# Side-chain swaps in an antibody Fv designed against ribosome-binding factor A

The starting design is an antibody Fv modelled against a largely helical patch of ribosome-binding factor A from Prochlorococcus marinus. The structures and binding effects described here may be reasonable, but all are computed and none is measured.

Target: MPNNFRLAKVSSLLKKEITLILQNDLENDLIRDYFVNISKIDLSGDLQHCKIYITSTAKETVRKEIVANLNTAKSFIRNNLGKRIEMRRVPEIIFKEDIVLDKGLSVLKLLDELKNKHQDKNYEDKDANS

Starting design: VH: QVQLQESGPGLVKPSETLSLTCTVSGFSLTDYSLHWVRQAPGKGLEWLGVIGRGGRTFYNTPFTSRLTISVDTSKNQFSLKLSSVTAADTAVYYCARYSSEEGLHWGQGTLVTVSS VL: EIVLTQSPDFQSVTPKEKVTITCRASQSVGLSLHWYQQKPDQSPKLLIKHGSVLLSGIPSRFSGSGSGTDFTLTINSLEAEDAATYYCQQSFLPPRTFGQGTKLEIK

In silico complex, binder last:
């Protein structure tokens, strides 16, 4: 039970500080141009390995390049993280696509398009009945 | 329309501080990263530094002890101060705004000569 | 610090010919490499971002390719107005750096 509470606190701290590094310390135009964000962090129980899931406005091929870019910069990001947090050992990090969230956003976008189409139909029906 | 205009003295004496101002219009200073770049006569482009949207600065390594970039939102200006100049600091100085549509959008540049 | 090396430094070119300029980075920059054009007595202008994305208003004769360490700017049919100095620039990690430039002149 104490490990799960500590894991959650450390995960939240890592998500916060890595977000700040991506936004403020990593002068990378892909991050800015495609609005890259961290959707979740998966930190191992021993606090040694951290998977960082990202989302963006980019299409699939560019999303893969963004992830590759971030992983090439891992050492820079990890070094900055070490300057920001008081941990005995900064975890190894790896960036991944959040594929589940991206698929969910696509479905919501389709549903919103269908909602707008139904709104247009209801307006036309009202005019015809008048 | 986005516009950036550099201003400051064209001549600075060695060991003194070079001070330039970039006056902007057509955008809000706090919404963009703001850059300084220079170009020595007949030479290539050299990135000096940036002030990000949150006010955080990053300076090119040779300039970390001499360079200050700051913003004055009330005047629609951001500025560069470069201390302890030498003849090697003679260059055209450009201010620029970063956006996803244009990348760096540059001012027209201003020549600063460092000479006795 | 990431060093960008362009090739060639200078090229004199006949109109309508294809021009290729290369940029090699000292370490991988992924897609975070951009191409600027600077005409005499003018400020630089962005042509291509992220290796291959052509900016709005730039003629389609310009194209870019590559990722990682090796990048190419191509002008498929050179026009007289393309006489300029071309710079690659990386935005992968601070400090941002430029290549030394490639000057194109018309024969």

Numbering is sequential along each chain, and residues without a heavy-chain or light-chain label belong to the target.

The Fv sits over an acidic stretch of the target. Heavy-chain R56 forms a salt bridge with D25, light-chain R96 with E27 and D29, and light-chain K49 with D33. Heavy-chain Y98 and light-chain H50 add hydrogen bonds to D33. Alongside, light-chain L31, F92 and L93 rest against the helix carrying E65, N69, A73 and F76. Each step alters the parent, meaning the best design so far, and is compared with it.

1. Heavy-chain F58N replaces a CDR-H2 phenylalanine that lies against E27. The modelled interaction gets stronger, and this design becomes the parent. The asparagine only grazes D25 and F76, so the benefit may come from removing a hydrophobic ring from beside a carboxylate, which prefers water or polar partners.

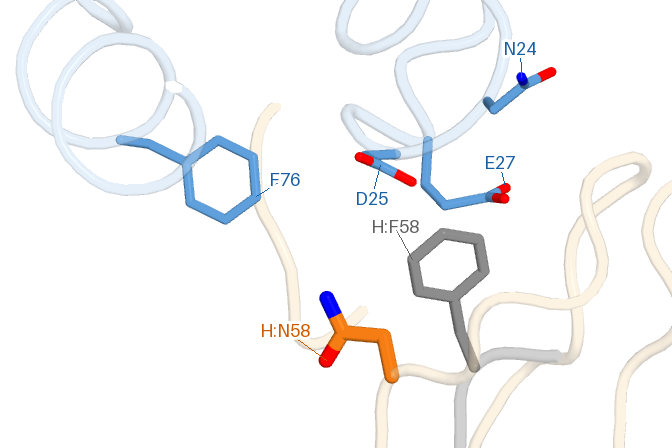
Heavy-chain F58N, with the old side chain gray, the new one orange, and target N24, D25, E27 and F76 blue. The close-ups each come from a single predicted structure, whose polar contacts are dashed; the text follows the consensus of the predictions, so the two can differ.

2. Heavy-chain Y98W changes the CDR-H3 tyrosine that touches D29 and R32 and hydrogen-bonds to D33. The swap is predicted to be very harmful and is dropped. No reliable pose emerges. Tryptophan lacks the hydroxyl, and its broad, rigid ring may fit poorly among these charged residues.

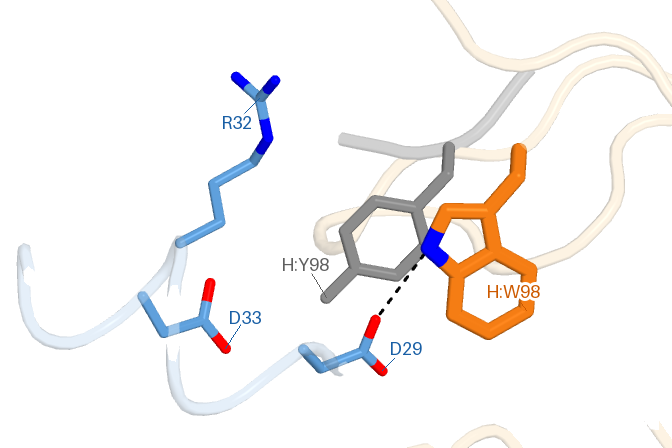
Heavy-chain Y98W with target D29, R32 and D33.

3. Heavy-chain R56K exchanges the CDR-H2 arginine that pairs with D25 near the like-charged R84. The modelled interaction is essentially unchanged, and the parent stays. Lysine keeps both the salt bridge and the closeness to R84, suggesting that either positive side chain can serve.

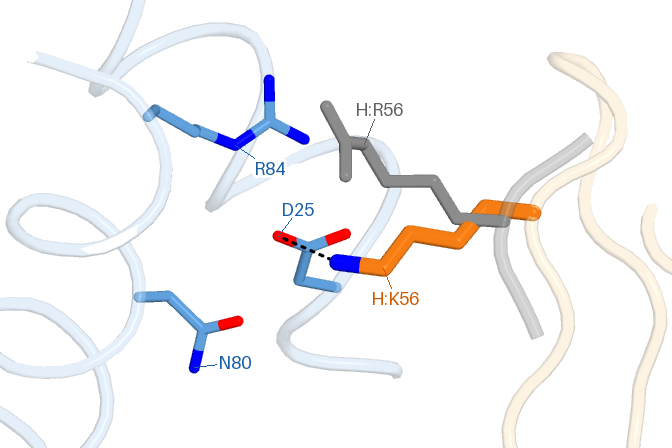
Heavy-chain R56K with target D25, N80 and R84.

4. Light-chain L31N and P94Y alter a CDR-L1 leucine touching L30 and E65 and a CDR-L3 proline touching F76. The pair is computed to be strongly unfavorable and is discarded. The complex cannot be modelled with confidence. Lost hydrophobic contact, a reshaped loop or both could be responsible.

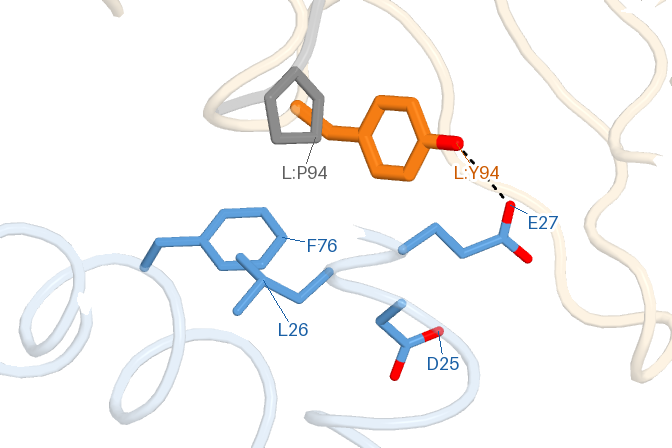
Light-chain P94Y with target D25, L26, E27 and F76.

5. Light-chain H50Y replaces a CDR-L2 histidine that lies against D29, L30 and D33 and hydrogen-bonds to the last. The swap is predicted to be harmless, but is not adopted. Tyrosine keeps the D33 bond, reaches Y34 and bonds to the backbone of D29 and L30. Losses elsewhere, including the salt bridge from light-chain K49 to D33, may cancel these gains.

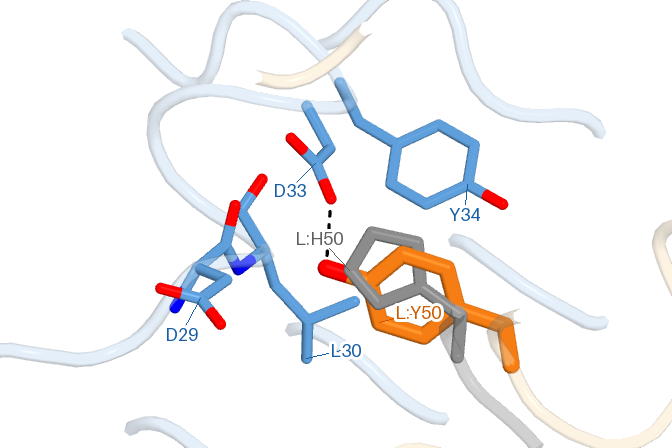
Light-chain H50Y with target D29, L30, D33 and Y34.

6. Light-chain L31I substitutes an isomer for the leucine touching L30 and E65. This is computed to be favorable and is carried forward. Isoleucine keeps the same partners, while the light-chain V29 backbone gains a hydrogen bond to N69, light-chain H50 reaches Y34 and light-chain P94 meets L26. Branching nearer the backbone may seat the surrounding loops more snugly.

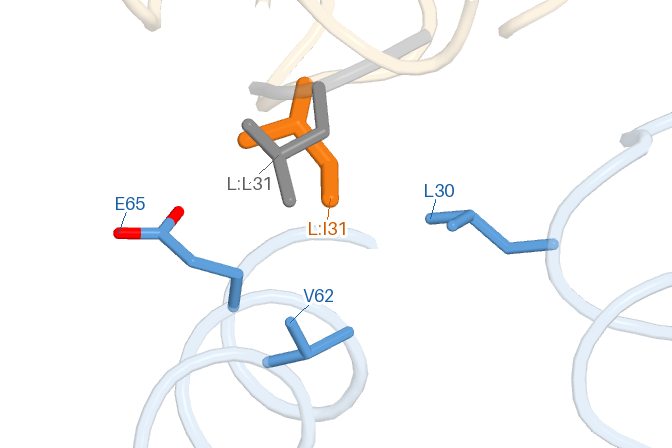
Light-chain L31I with target L30, V62 and E65.

7. Light-chain S91K and P94F change two CDR-L3 residues, a serine hydrogen-bonded to D29 and the proline resting on L26 and F76. The modelled interaction gets much weaker, so neither is kept. Lysine forms salt bridges with E27 and D29, but phenylalanine merely brushes E27, the Fv shifts, and heavy-chain Y98 loses its bond to D33. The new charge pairs apparently cannot offset the disruption, which either swap might cause.

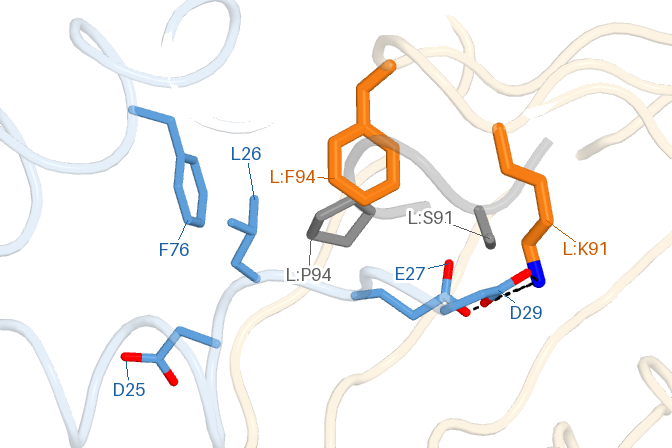
Light-chain S91K and P94F with target L26, E27, D29 and F76.

8. Heavy-chain S100H enlarges a CDR-H3 serine that sits against D33. The swap is predicted to be harmful, and serine stays. Histidine touches both D33 and F35, but heavy-chain R56 leaves N24 and light-chain F92 loses its backbone bond to N28. Accommodating the ring may disturb contacts farther away.

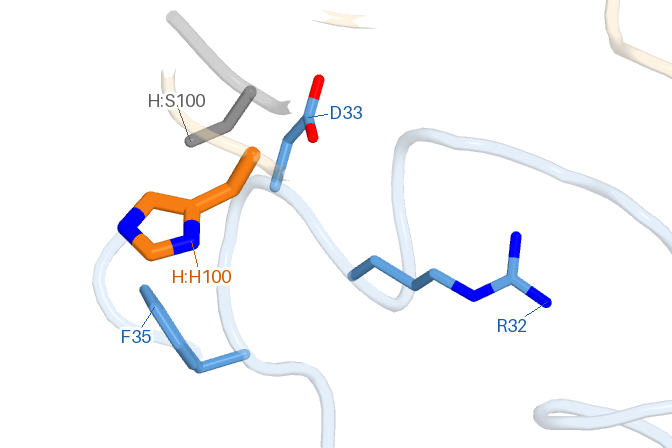
Heavy-chain S100H with target R32, D33 and F35.

9. Light-chain S28Y replaces a CDR-L1 serine that only skims T72. The modelled interaction probably gets weaker, and the parent is retained. Tyrosine hydrogen-bonds to E65, but the Fv moves and light-chain V29 and S32 lose their bonds to N69. The new bond may come at the expense of the existing fit.

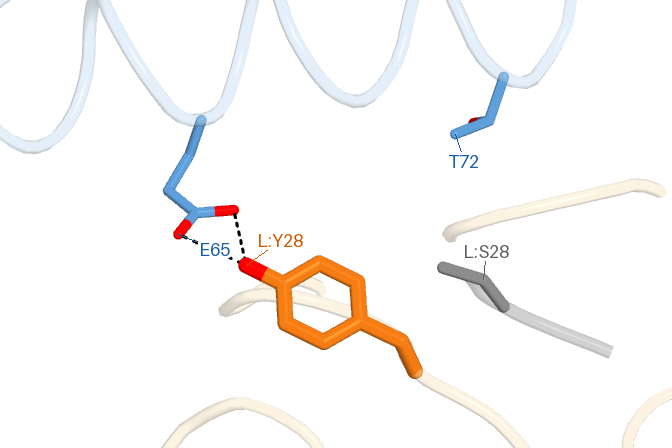
Light-chain S28Y with target E65 and T72.

10. Light-chain S32T and F92M alter a CDR-L1 serine bonded to N69 and a CDR-L3 phenylalanine lying across N69, T72 and A73. Together they are computed to be neutral and are not kept. Threonine preserves the hydrogen bond, while methionine covers the same patch and retains the backbone bond to N28. Each seems able to do its predecessor's job.

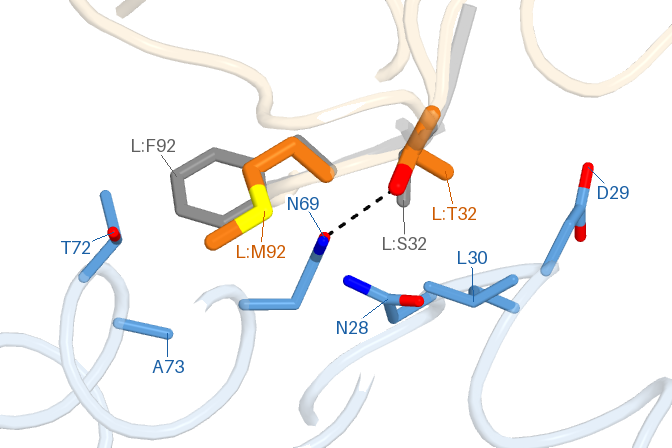
Light-chain S32T and F92M with target N28, N69, T72 and A73.

11. Heavy-chain R56N removes the charge from the residue that touches N24 and pairs with D25. The result is computed to be unfavorable, so arginine remains. Asparagine contacts D25 and hydrogen-bonds to N80 in a shifted pose, without the salt bridge. Since lysine is tolerated, positive charge with a long reach is probably what matters.

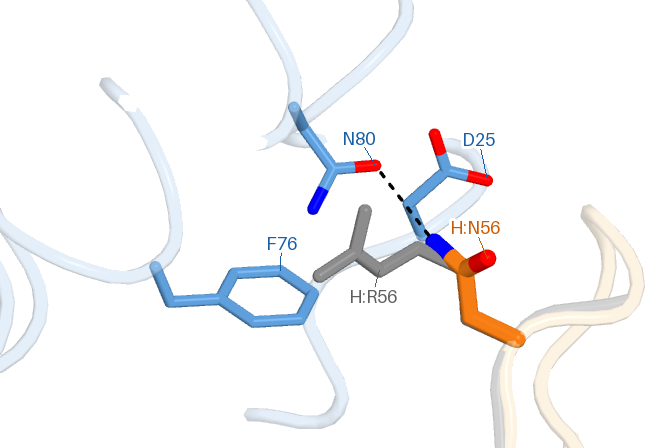
Heavy-chain R56N with target D25, F76 and N80, the old binder superimposed on the new pose.

12. Heavy-chain N58H changes the asparagine from step 1, now in faint contact with D25 and E27. The modelled interaction gets weaker, and the swap is dropped. Histidine leans on D25 and bonds to its backbone, but contacts elsewhere with N24, Y34 and N69 are lost. Both rings tried here trail asparagine, which suggests that a smaller side chain fits better.

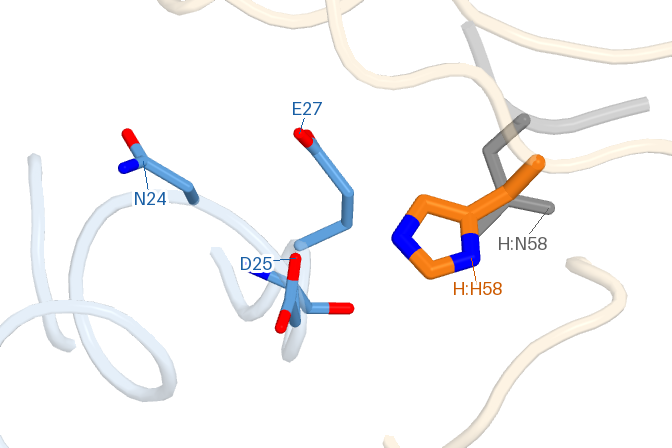
Heavy-chain N58H with target N24, D25 and E27.

13. Light-chain F92I puts a branched aliphatic group in place of the ring covering N69, T72 and A73. It is predicted to be harmless, and the parent stands. Isoleucine retains N69, T72 and the backbone bond to N28, while light-chain L93 takes over A73. As with methionine, hydrophobic bulk appears sufficient without aromaticity.

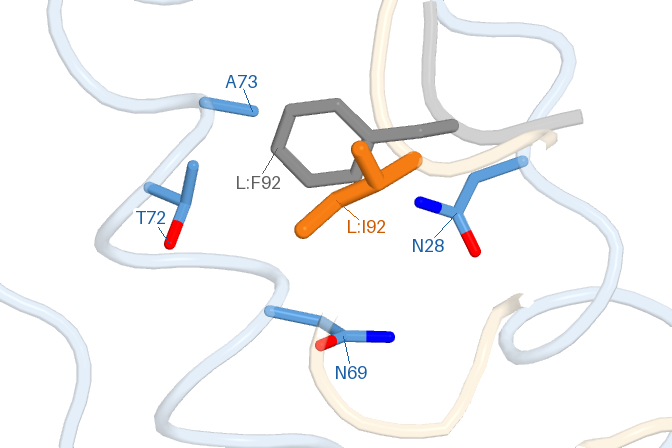
Light-chain F92I with target N28, N69, T72 and A73.

14. Heavy-chain S100P and light-chain V53T change the serine beside D33 and a CDR-L2 valine that grazes Y34. The combination is predicted to be harmful and is set aside. Proline still meets D33, threonine finds no lasting partner, and light-chain H50 loses Y34. These contacts do not reveal which swap is responsible.

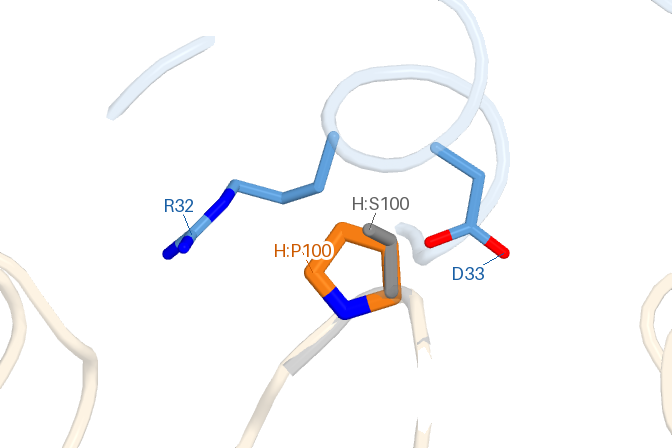
Heavy-chain S100P with target R32 and D33.

15. Light-chain S91I removes the hydroxyl from the serine bonded to D29. The modelled interaction holds about level, leaving the parent in place. Isoleucine rests against N28 and D29, light-chain R96 loses its salt bridge to E27, and the heavy chain picks up D125 and K126. Gains and losses may balance, so the serine's bond seems dispensable.

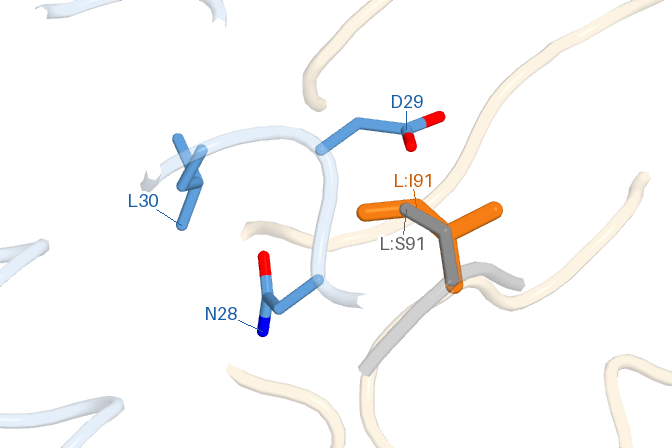
Light-chain S91I with target N28, D29 and L30, the old binder superimposed on the new pose.

16. Light-chain P94V replaces the proline resting on L26 and F76. The swap is computed to be strongly unfavorable and is rejected. Valine touches E27 and neither hydrophobic partner. Proline's ring probably shapes CDR-L3 to meet that patch, and its loss could also account for steps 4 and 7.

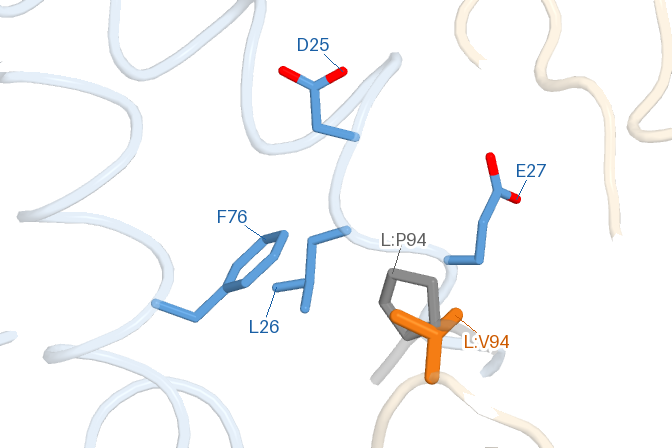
Light-chain P94V with target D25, L26, E27 and F76.

17. Heavy-chain S100P and E102D alter the serine beside D33 and a CDR-H3 glutamate with no stable target contact. The pair is predicted to be harmless, but is not carried forward. Proline touches R32 and D33, and aspartate stays unengaged. Proline is thus tolerated in this setting, hinting that the light-chain swap causes the loss in step 14, although the aspartate could be compensating here.

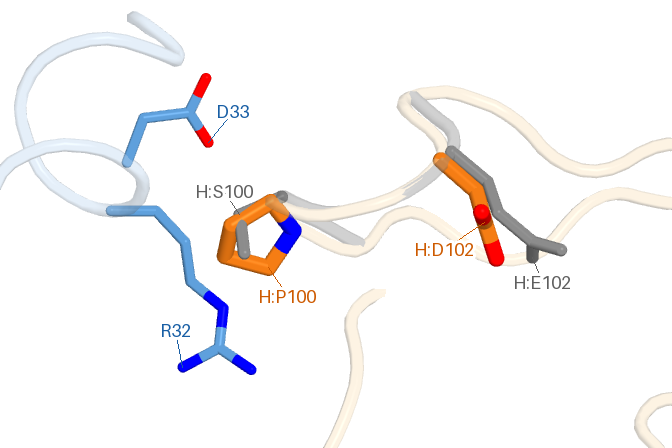
Heavy-chain S100P and E102D with target R32 and D33.

18. Heavy-chain Y98R and light-chain G30V replace the tyrosine bonded to D33 and a CDR-L1 glycine that scarcely reaches N69. The modelled interaction gets stronger, and both swaps are kept. Arginine forms salt bridges with D29 and D33 despite the nearby R32, while light-chain K49 loses its own bridge to D33. Valine lies against A68, N69 and T72. Better charge matching and fuller coverage of the helix are both plausible causes, and neither is tested alone.

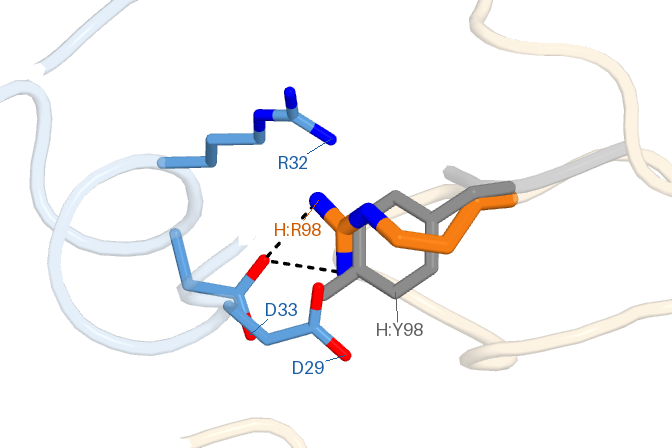
Heavy-chain Y98R with target D29, R32 and D33.

The design from step 18 is the best overall, carrying heavy-chain F58N and Y98R with light-chain G30V and L31I. Its modelled interaction is much stronger than that of the starting design, and its interface is predicted with confidence.

Final design: VH: QVQLQESGPGLVKPSETLSLTCTVSGFSLTDYSLHWVRQAPGKGLEWLGVIGRGGRTNYNTPFTSRLTISVDTSKNQFSLKLSSVTAADTAVYYCARRSSEEGLHWGQGTLVTVSS VL: EIVLTQSPDFQSVTPKEKVTITCRASQSVVISLHWYQQKPDQSPKLLIKHGSVLLSGIPSRFSGSGSGTDFTLTINSLEAEDAATYYCQQSFLPPRTFGQGTKLEIK

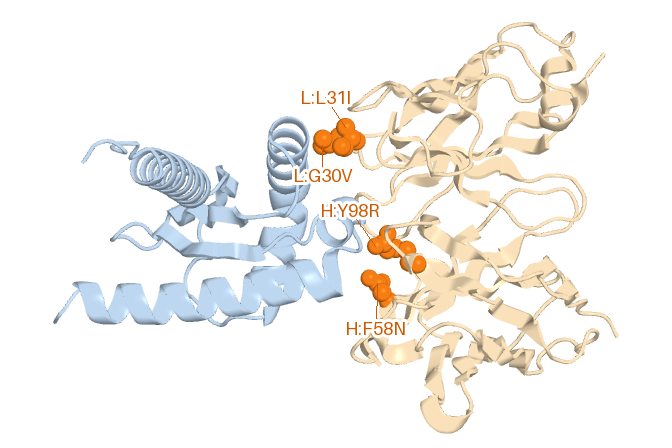
The final complex, with the target pale blue, the binder pale orange and side chains that differ from the start as orange spheres.

Against this target, the predictions favor long, positive side chains facing the acidic stretch. Arginine or lysine at heavy-chain 56 meets D25, and light-chain R96, never varied, meets E27 and D29. Heavy-chain R98 engages D29 and D33, though its benefit is seen only together with light-chain V30. Histidine or tyrosine at light-chain 50 supplies a further hydrogen bond to D33.

Along the helix from E65 to F76, the predictions favor hydrophobic coverage: valine at light-chain 30, isoleucine at light-chain 31, and phenylalanine, methionine or isoleucine at light-chain 92. A small hydroxyl side chain at light-chain 32 bonds to N69. Proline at light-chain 94, against L26 and F76, is the most consistent preference.

The changes to avoid, by the same predictions, are replacing that proline, removing the charge at heavy-chain 56, placing tryptophan at heavy-chain 98, and putting aromatic rings at heavy-chain 58 or 100 and probably light-chain 28. A new local contact tends to bring no predicted gain when it displaces the pose that supports the others.